# Worked Problems in Binder Design: A Helical Minibinder Against Peptidase M23

The target is Peptidase M23 from Sulfurifustis variabilis, possibly just one domain of it. The name belongs to a family of metallopeptidases known for cutting bacterial cell walls.

Target sequence: MTDSAGPRTTAASVRGAVRAFVIPTAAGAWYALSAGARDPRRAVLRHLLRDGARRAPSVEELCAWTGRADSREARVVLFQMQRAGWLIGDVAPLPERNEPPGDRLPALLEALSDRRQALLVDESGLCVAAAGMDEATAQRVAGLAQVLHGLCRTLVSEDEKAVGVFQLTMGAEPSPGWTLCALDVGCSRLLLGTCGNVYRESDAIVELAALLLRRYE

The site combines three kinds of surface. One helical stretch carries the target's Arg72, Arg75 and Arg83 beside the nonpolar Val76, Leu78 and Phe79. A loop runs from the target's Ala12 to Ala20, and a strand and loop run from Leu87 to Pro93.

The binder is a small helical protein of 94 residues.

Starting design: MIEYKSFQDLLADLMFAMSTSPEFYEEGWKIYEKGEKAKTKEEKLKVLEEAKEILRIMKELLIKKKPENKKLIEEFHDNTMELIENEMKKIKEE

In silico complex, binder last:
């Protein structure tokens, strides 16, 4: 179709209005962060997450993002993602957030844990953000998460980056376990730790993915 | 003036238009597939008539689900119908 250079015609305005806004789902965000962007589907999801609320991509964008020269092949990728439940459409754009990204991280982390305690750890073991715990606790959990992640990387299959699930019980009383999820954000891998269950269906992962991809990719 | 390079490009946009509700994901795919197989003017026009009917049903469903968006839904629907009608005119004049 046409270049993205904005024409001044009424027809251009009308065509822009007919393409739905395309919104990654929580499942799409989790898939996007589960491995690198060599997969055409992850590449498309990462672009959509970084862009935020926008209309469906043009055929030129889709070919570029998927690495497919054939427009039909590029469209099949997108349909597969719709059928997988990774994308939905909407006639209205998503609300935009005006808050700085750092202000949003603790709230998003809190929403991903059913115990409202979570943290984000970088590759060096530094706690990048935390919710529901003091700094001393966050640093201890971050250090433990880095060690466990290192051990998990030495286990078994290089074909898939396994996201380990473990529970840490501390003290004499039962305590909720922690779930560690590795997030691939381009040049970096981060660890998301949630106390208790991770709410995989929470829309917080969509906004978190967008923030992380903009910051690190 | 912006014009679709191919009938298939219009079909792809219609598939996205139908993706505003999960109830219509399969219908959008069916329209796309039928259009891919359409070879004659008559087949292409039939696909576009089916798309119009699905979009009318979708409009009613979306307004029921989100009455606060009624104006936006109507604009989306009317714009989509106009694009379909323009393509049908183009096909008839070939």
């Amino acid at each position: 179709m046409t270049d993205s250079a904005g024409p001044r015609t009424t027809a251009a305005s009308v065509r822009g209005a007919v393409r739905a806004f395309v919104i990654p789902t929580a499942a799409g965000a989790w898939y996007a962060l589960s491995a690198g962007a060599r997969d055409p589907r992850r590449a498309v999801l990462r672009h959509l997450l970084r862009d935020g609320a926008r209309r469906a991509p043009s055929v030129e964008e889709l070919c570029a993002w998927t690495g497919r020269a054939d427009s039909r092949e590029a469209r099949v990728v997108l349909f597969q993602m719709q059928r997988a439940g990774w994308l939905i459409g909407d006639v209205a754009p998503l609300p935009e957030r005006n808050e700085p990204p750092g202000d949003r991280l603790p709230a998003l982390l809190e929403a991903l844990s059913d115990r409202r305690q979570a943290l984000l750890v970088d590759e060096s073991g530094l706690c990048v953000a935390a919710a529901g715990m003091d700094e001393a606790t966050a640093q201890r959990v971050a250090g433990l998460a880095q060690v466990l992640h290192g051990l998990c990387r030495t286990l078994v299959s290089e074909d898939e980056k396994a996201v380990g699930v473990f529970q840490l019980t501390m003290g004499a009383e039962p305590s909720p376990g922690w779930t560690l999820c590795a997030l691939d954000v381009g040049c970096s891998r981060l660890l998301l730790g949630t106390c208790g269950n991770v709410y995989r269906e929470s829309d917080a992962i969509v906004e978190l993915a967008a923030l992380l991809l903009r910051r690190y990719e | 003036m912006i014009e679709y390079k191919s009938f298939q490009d219009l079909l792809a946009d219609l598939m996205f238009a139908m993706s505003t509700s999960p109830e219509f994901y399969e219908e959008g795919w069916k329209i796309y597939e039928k259009g891919e197989k359409a070879k004659t003017k008559e087949e292409k026009l039939k696909v576009l008539e089916e798309a119009k009917e699905i979009l009318r049903i979708m409009k009613e469903l979306l307004i029921k689900k989100k009455p606060e968006n009624k104006k936006l839904i109507e604009e989306f629907h009317d714009n989509t119908m106009e694009l379909i009608e323009n393509e049908m005119k183009k096909i008839k004049e070939e």

In this design, helices 1 and 2 lie against the target's arginine-bearing helices, while helix 4 meets its two loops. Each problem applies one or more mutations to the best design so far, which changes only when a variant outranks it. Structures and outcomes alike are computed, not measured, and any of them may be wrong.

## 1. Thr20Leu, Tyr32Phe and Lys66Arg

Q: Are Thr20Leu, Tyr32Phe and Lys66Arg together expected to increase the affinity of the binder for the target?

A: No; no real change is expected, so the starting design remains the best design so far. On helix 1, Leu20 keeps Thr20's packing on the target's Gly89 and Asp90 and adds Ala20. On helix 2, Phe32 loses Tyr32's contact with the target's Arg75. In a loop, Arg66 only grazes the target's Asp90, where Lys66 forms a salt bridge. These gains and losses may roughly cancel.

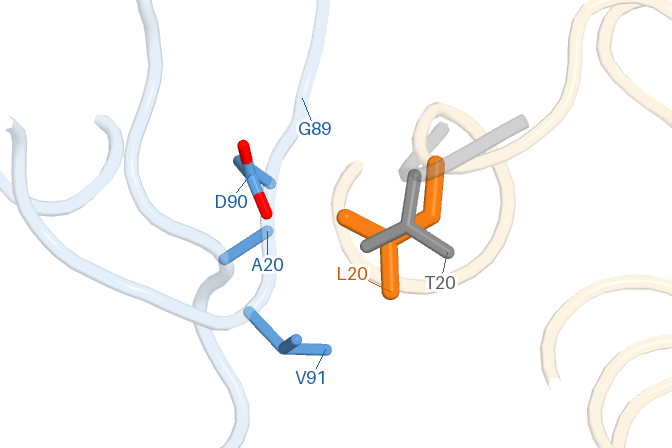
Close-up of Thr20Leu, with the old side chain in gray, the new one in orange and the target's Ala20, Gly89, Asp90 and Val91 in blue. Here and below, any dashes link polar atoms that lie close in one sampled model; a bond that most other predictions lack is treated as absent in the text.

## 2. Ile2Val

Q: Would the Ile2Val variant be a stronger or a weaker candidate for binding the target?

A: Neither; the two are predicted to be about equivalent, and the starting design stays in place. Ile2 sits in the loop at the binder's start, where its backbone hydrogen-bonds to the target's Arg15. Val2 has only slight contact with the target's Arg15 and Gly16. Valine is nearly as nonpolar as isoleucine and only a little smaller, which may be why so little changes.

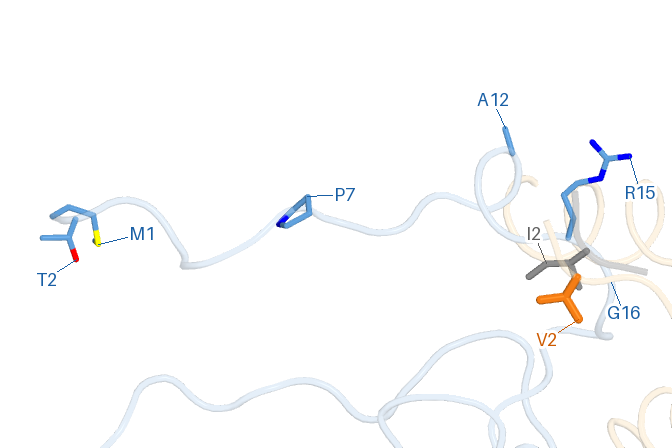
Close-up of Ile2Val, with the target's Met1, Thr2, Pro7, Ala12, Arg15 and Gly16.

## 3. Ile2Phe, Phe76Pro and Leu83Phe

Q: Would Ile2Phe, Phe76Pro and Leu83Phe help or hurt the interaction with the target?

A: Hurt, and by a wide margin, according to the prediction; the starting design is kept. There, Phe76 on helix 4 packs on the target's Val18, Ala20 and Val91, and Leu83 on the same helix packs on Val14, Arg15 and Val18. The variant's complex cannot be modelled reliably, so its new contacts are unknown. Proline tends to disrupt helices, which makes Phe76Pro a plausible cause, though the three mutations are not separated.

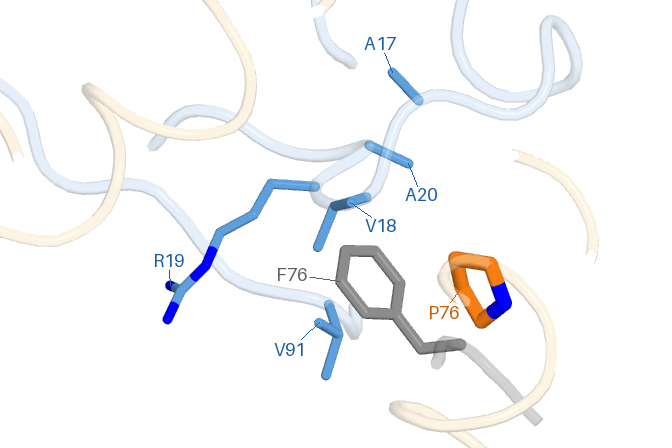
Close-up of Phe76Pro, with the target's Ala17, Val18, Arg19, Ala20 and Val91.

## 4. Trp29Val, Ile73Trp and Phe76Ile

Q: State how the Trp29Val, Ile73Trp and Phe76Ile substitutions alter the interaction between the binder and the target.

A: The interaction is predicted to be greatly diminished, and the starting design still leads. In it, Trp29 on helix 2 packs on the target's Phe79, Phe76 packs on Val18, Ala20 and Val91, and Ile73 on helix 4 lightly touches Val91. The model finds no trustworthy placement for the variant. Two aromatic side chains give way to smaller aliphatic ones, which may cost contact area, but no single mutation can be blamed.

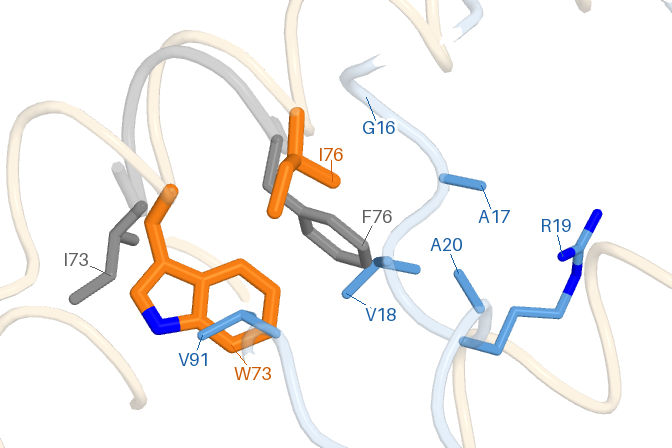
Close-up of Phe76Ile and Ile73Trp, with the target's Gly16, Ala17, Val18, Arg19, Ala20 and Val91.

## 5. Lys5Gln, Asp9Ser and Thr20Val

Q: Is the combination of Lys5Gln, Asp9Ser and Thr20Val likely to be harmful to binding?

A: No, it is likely neutral, and the starting design remains the reference. Position 5, in the first loop, has no steady contact with the target before or after. On helix 1, uncharged Ser9 cannot keep Asp9's salt bridge with the target's Arg75, while Val20 keeps Thr20's packing on Gly89 and Asp90. The modelled pose shifts, and Leu83 now reaches the target's Gly16 and Ala17, which may offset the loss.

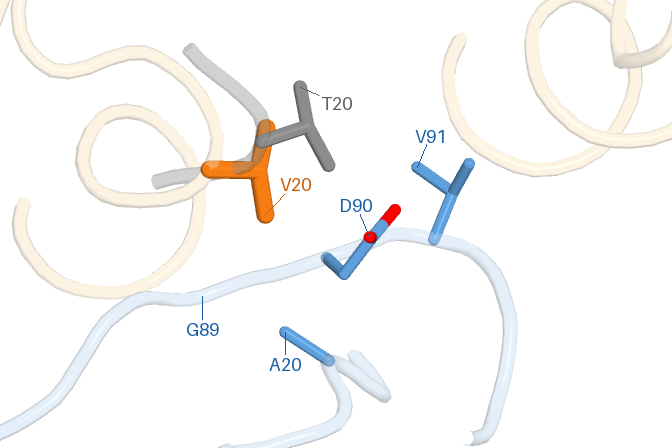
Close-up of Thr20Val, with the target's Ala20, Gly89, Asp90 and Val91.

## 6. Met1Val, Glu3Ile and Lys66Leu

Q: In what direction, if any, would Met1Val, Glu3Ile and Lys66Leu move binding to the target?

A: Steeply downward, by prediction, so the starting design is retained. In that design, Met1 and Glu3 only brush the target's Thr9 and Arg15, while Lys66 forms its salt bridge with Asp90. Leu66 has no charge with which to do the same. Yet the variant has no dependable modelled pose, and the contacts do not show which mutation matters.

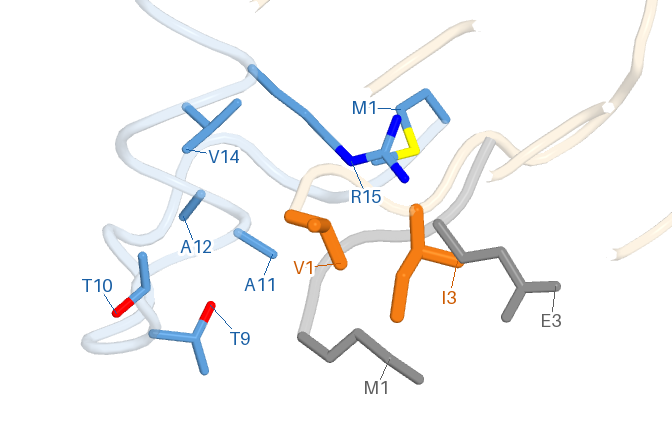
Close-up of Met1Val and Glu3Ile, the variant laid onto the earlier design's pose, with the target's Met1, Thr9, Thr10, Ala11, Ala12, Val14 and Arg15.

## 7. Met15Leu, Phe16Leu and Thr20Val

Q: Are Met15Leu, Phe16Leu and Thr20Val expected to increase the affinity of the binder for the target?

A: Yes, an increase is expected, and this variant becomes the best design so far, carrying all three mutations forward. All lie on helix 1. Leu15 keeps Met15's packing on the target's Phe79, and Val20 keeps Thr20's on Gly89 and Asp90. Leu16 exchanges Phe16's contacts with Val22, Ala56 and Leu78 for Val18. The pose shifts: Asn79's side chain gains a hydrogen bond to the backbone of the target's Ala17, but Asp9 loses its salt bridge with Arg75. This mixed exchange does not clearly explain the gain.

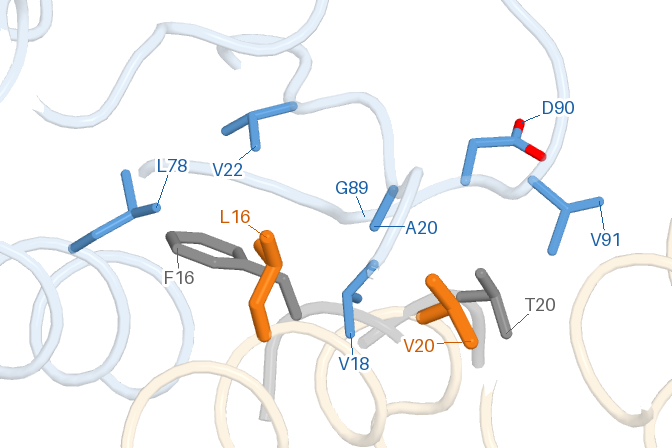
Close-up of Phe16Leu and Thr20Val, with the target's Val18, Ala20, Val22, Leu78, Gly89, Asp90 and Val91.

## 8. Leu72Tyr

Q: Would the Leu72Tyr variant be a stronger or a weaker candidate for binding the target?

A: Stronger, and by a large margin, the prediction says; Tyr72 joins the best design so far. Leu72, on helix 4, packs only on the target's Ala92. Tyr72 packs on Val91, Ala92 and Pro93, probably because its larger aromatic side chain covers more of this nonpolar stretch. Elsewhere, Asp9 and Asp13 gain salt bridges with the target's Arg75 and Arg19. As the only mutation, Leu72Tyr accounts for the whole predicted gain.

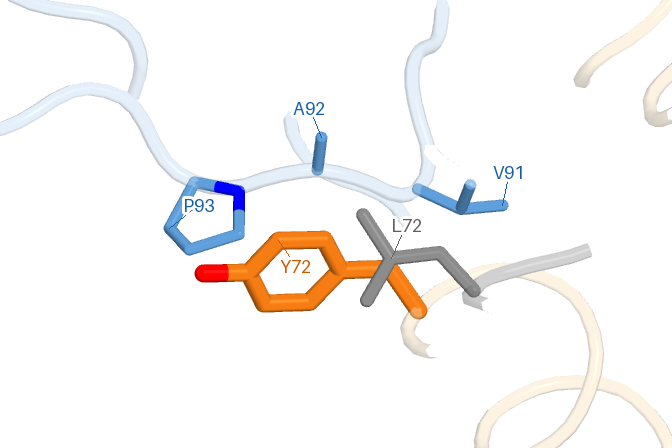
Close-up of Leu72Tyr, with the target's Val91, Ala92 and Pro93.

## 9. Leu15Ser, Glu26Arg and Glu36Gln

Q: Would Leu15Ser, Glu26Arg and Glu36Gln help or hurt the interaction with the target?

A: Hurt, severely, in the model's estimate; the design with Tyr72 stays the best so far. Ser15 still touches the target's Phe79 and gains a hydrogen bond to Gln82. On helix 2, Arg26 loses Glu26's salt bridge with the target's Arg83, and Gln36 loses a faint contact with Arg72. Placing a positive side chain near the positive Arg83 is a likely source of harm, but the mutations are not tested apart.

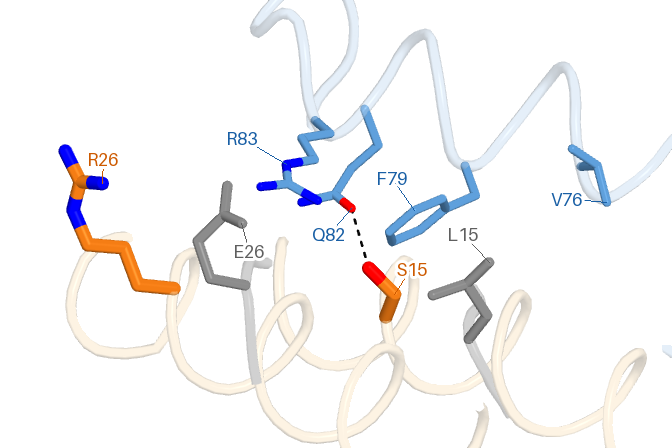
Close-up of Leu15Ser and Glu26Arg, with the target's Val76, Phe79, Gln82 and Arg83.

## 10. Leu15Met and Tyr32Phe

Q: State how the Leu15Met and Tyr32Phe substitutions alter the interaction between the binder and the target.

A: They are predicted to leave it essentially unaltered, and the best design so far does not change. Met15 keeps Leu15's packing on the target's Phe79 and adds Val76. Phe32 packs on Val76 just as Tyr32 does. Phenylalanine lacks only tyrosine's hydroxyl, which seems dispensable here.

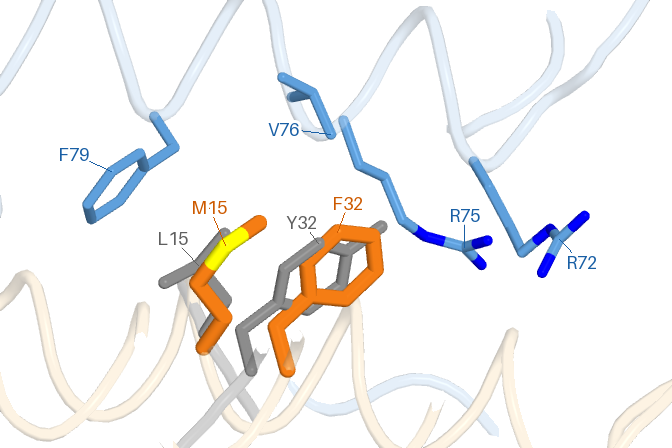
Close-up of Leu15Met and Tyr32Phe, with the target's Arg72, Arg75, Val76 and Phe79.

## 11. Lys5Glu and Glu33Gln

Q: Is the pair Lys5Glu and Glu33Gln likely to be harmful to binding?

A: No, it is likely beneficial, and both mutations enter the best design so far. Lys5 has no steady contact, whereas Glu5 packs on the target's Ser13 and Arg15, where its negative charge probably suits the arginine. Position 33, on helix 2, touches nothing steadily before or after. Glu3 also gains a backbone-to-backbone hydrogen bond with the target's Val14, while Asp13 loses its salt bridge with Arg19. The contacts point to position 5, without proving it.

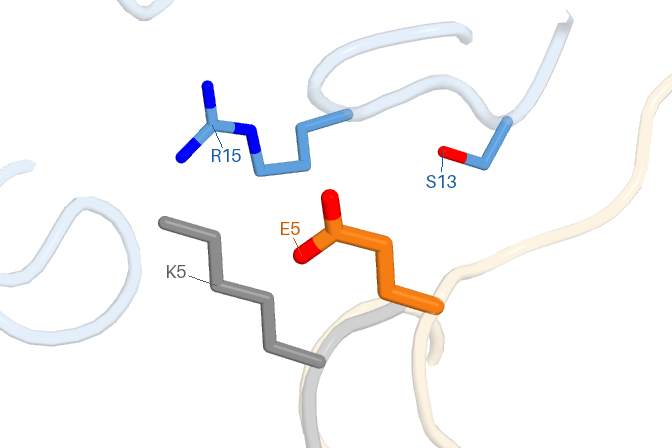
Close-up of Lys5Glu, with the target's Ser13 and Arg15.

## 12. Lys66His

Q: In what direction, if any, would Lys66His move binding to the target?

A: In no clear direction; binding is predicted to stay put, and Lys66 is kept. Lys66 forms a salt bridge with the target's Asp90, and His66 makes no steady contact at all. Tested alone, this suggests that the salt bridge adds little to the prediction.

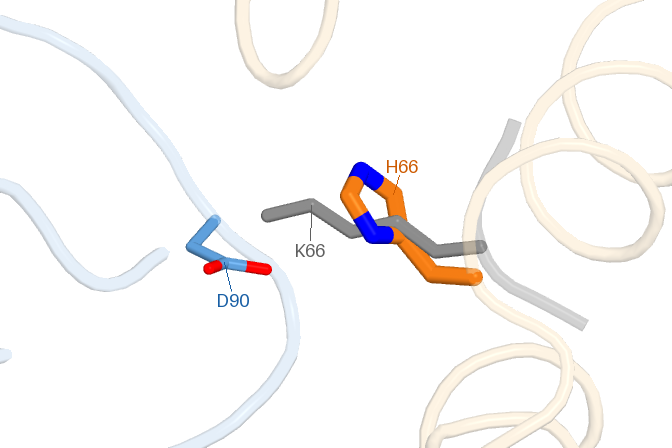
Close-up of Lys66His, with the target's Asp90.

## 13. Leu83Phe

Q: Is Leu83Phe expected to increase the affinity of the binder for the target?

A: No; no change is expected, and the best design so far keeps Leu83. This residue, on helix 4, packs on the target's Ala17, and the larger Phe83 reaches Val18 as well. Meanwhile Ile2 loses its contact with Ala17 and Asp9 its contact with Arg72, which may cancel the benefit.

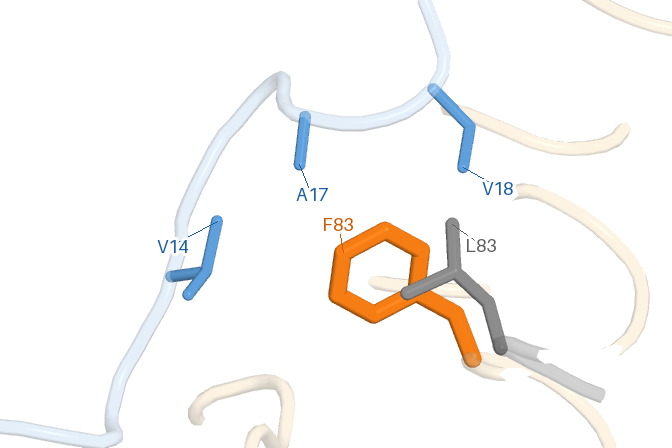
Close-up of Leu83Phe, with the target's Val14, Ala17 and Val18.

## 14. Glu5His and Ile73Trp

Q: Would the variant with Glu5His and Ile73Trp be a stronger or a weaker candidate for binding the target?

A: Weaker, it is predicted, so Glu5 and Ile73 stay. His5 loses Glu5's contacts with the target's Ser13 and Arg15, and Glu3's backbone bond with Val14 disappears too. Trp73 keeps Ile73's packing on Val91 and adds Asp90. Losing the negative charge beside Arg15 probably contributes, though the larger Trp73 could also be at fault.

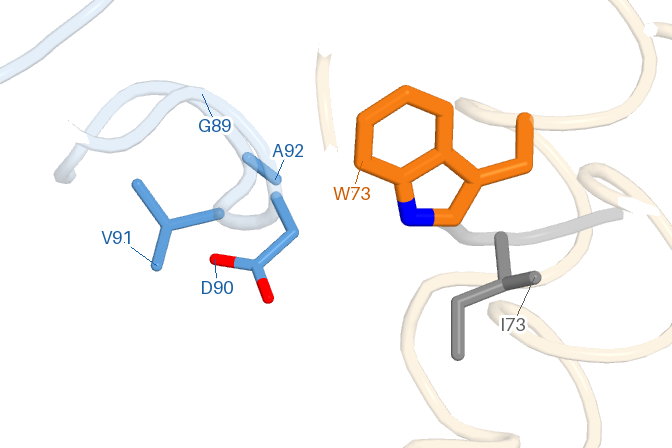
Close-up of Ile73Trp, with the target's Gly89, Asp90, Val91 and Ala92.

## 15. Glu5Asp, Tyr25Val and Phe76Leu

Q: Would Glu5Asp, Tyr25Val and Phe76Leu help or hurt the interaction with the target?

A: Hurt, very strongly, by prediction; the best design so far stands. Asp5 loses Ser13 and Arg15 and merely grazes the target's Arg72. On helix 2, Val25 still packs on Phe79 and Arg83 but loses Gln82, including the hydrogen bond from Tyr25's side chain to its backbone. Leu76 only skims Val18, Arg19 and Val91. All three replacements are smaller, so they probably cover less of the target; their shares are unknown.

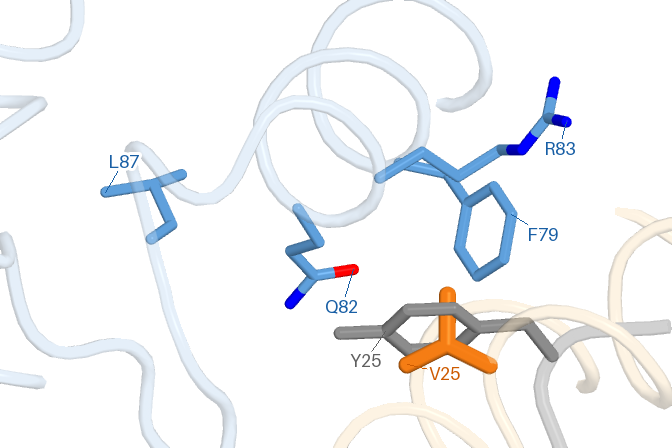
Close-up of Tyr25Val, with the target's Phe79, Gln82, Arg83 and Leu87.

## The final design

The overall best is the design from problem 11. It carries Lys5Glu, Met15Leu, Phe16Leu, Thr20Val, Glu33Gln and Leu72Tyr, and is predicted to be a far better binder than the starting design.

Final design: MIEYESFQDLLADLLLAMSVSPEFYEEGWKIYQKGEKAKTKEEKLKVLEEAKEILRIMKELLIKKKPENKKYIEEFHDNTMELIENEMKKIKEE

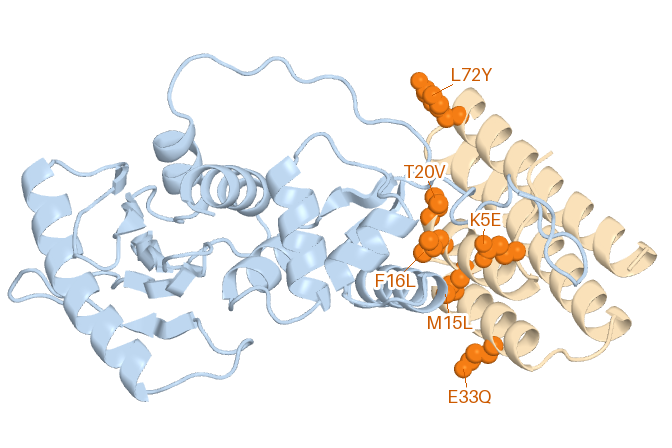
The whole final complex, with the target in pale blue, the binder in pale orange and the side chains that differ from the start as orange spheres.

## What this target wants from a binder

The clearest lesson is at position 72, where the predictions favor a broad aromatic side chain against the target's Val91, Ala92 and Pro93. Phe76 appears to anchor the neighboring surface of Val18, Ala20 and Val91: proline, isoleucine and leucine there all appear in strongly losing variants, though never alone. Tyr25 and Trp29, facing the target's Phe79, also look worth keeping, with the same doubt.

On helix 1, nonpolar side chains suit positions 15, 16 and 20; leucine and methionine seem interchangeable at 15. Near the target's arginines, the predictions favor acids: Glu5 by Arg15 and Glu26 by Arg83. Asp9 pairs with Arg75, yet a variant with Ser9 holds level, so that bridge may not be essential.

Some positions are forgiving. Ile2Val, Lys66His and Leu83Phe each change little alone, and Tyr32Phe appears only in variants that hold level. What the predictions advise against is proline within helix 4, positive charge facing Arg83, and shrinking the large aromatic side chains. Tryptophan at position 73 also deserves caution, since both variants carrying it lose, each alongside other mutations.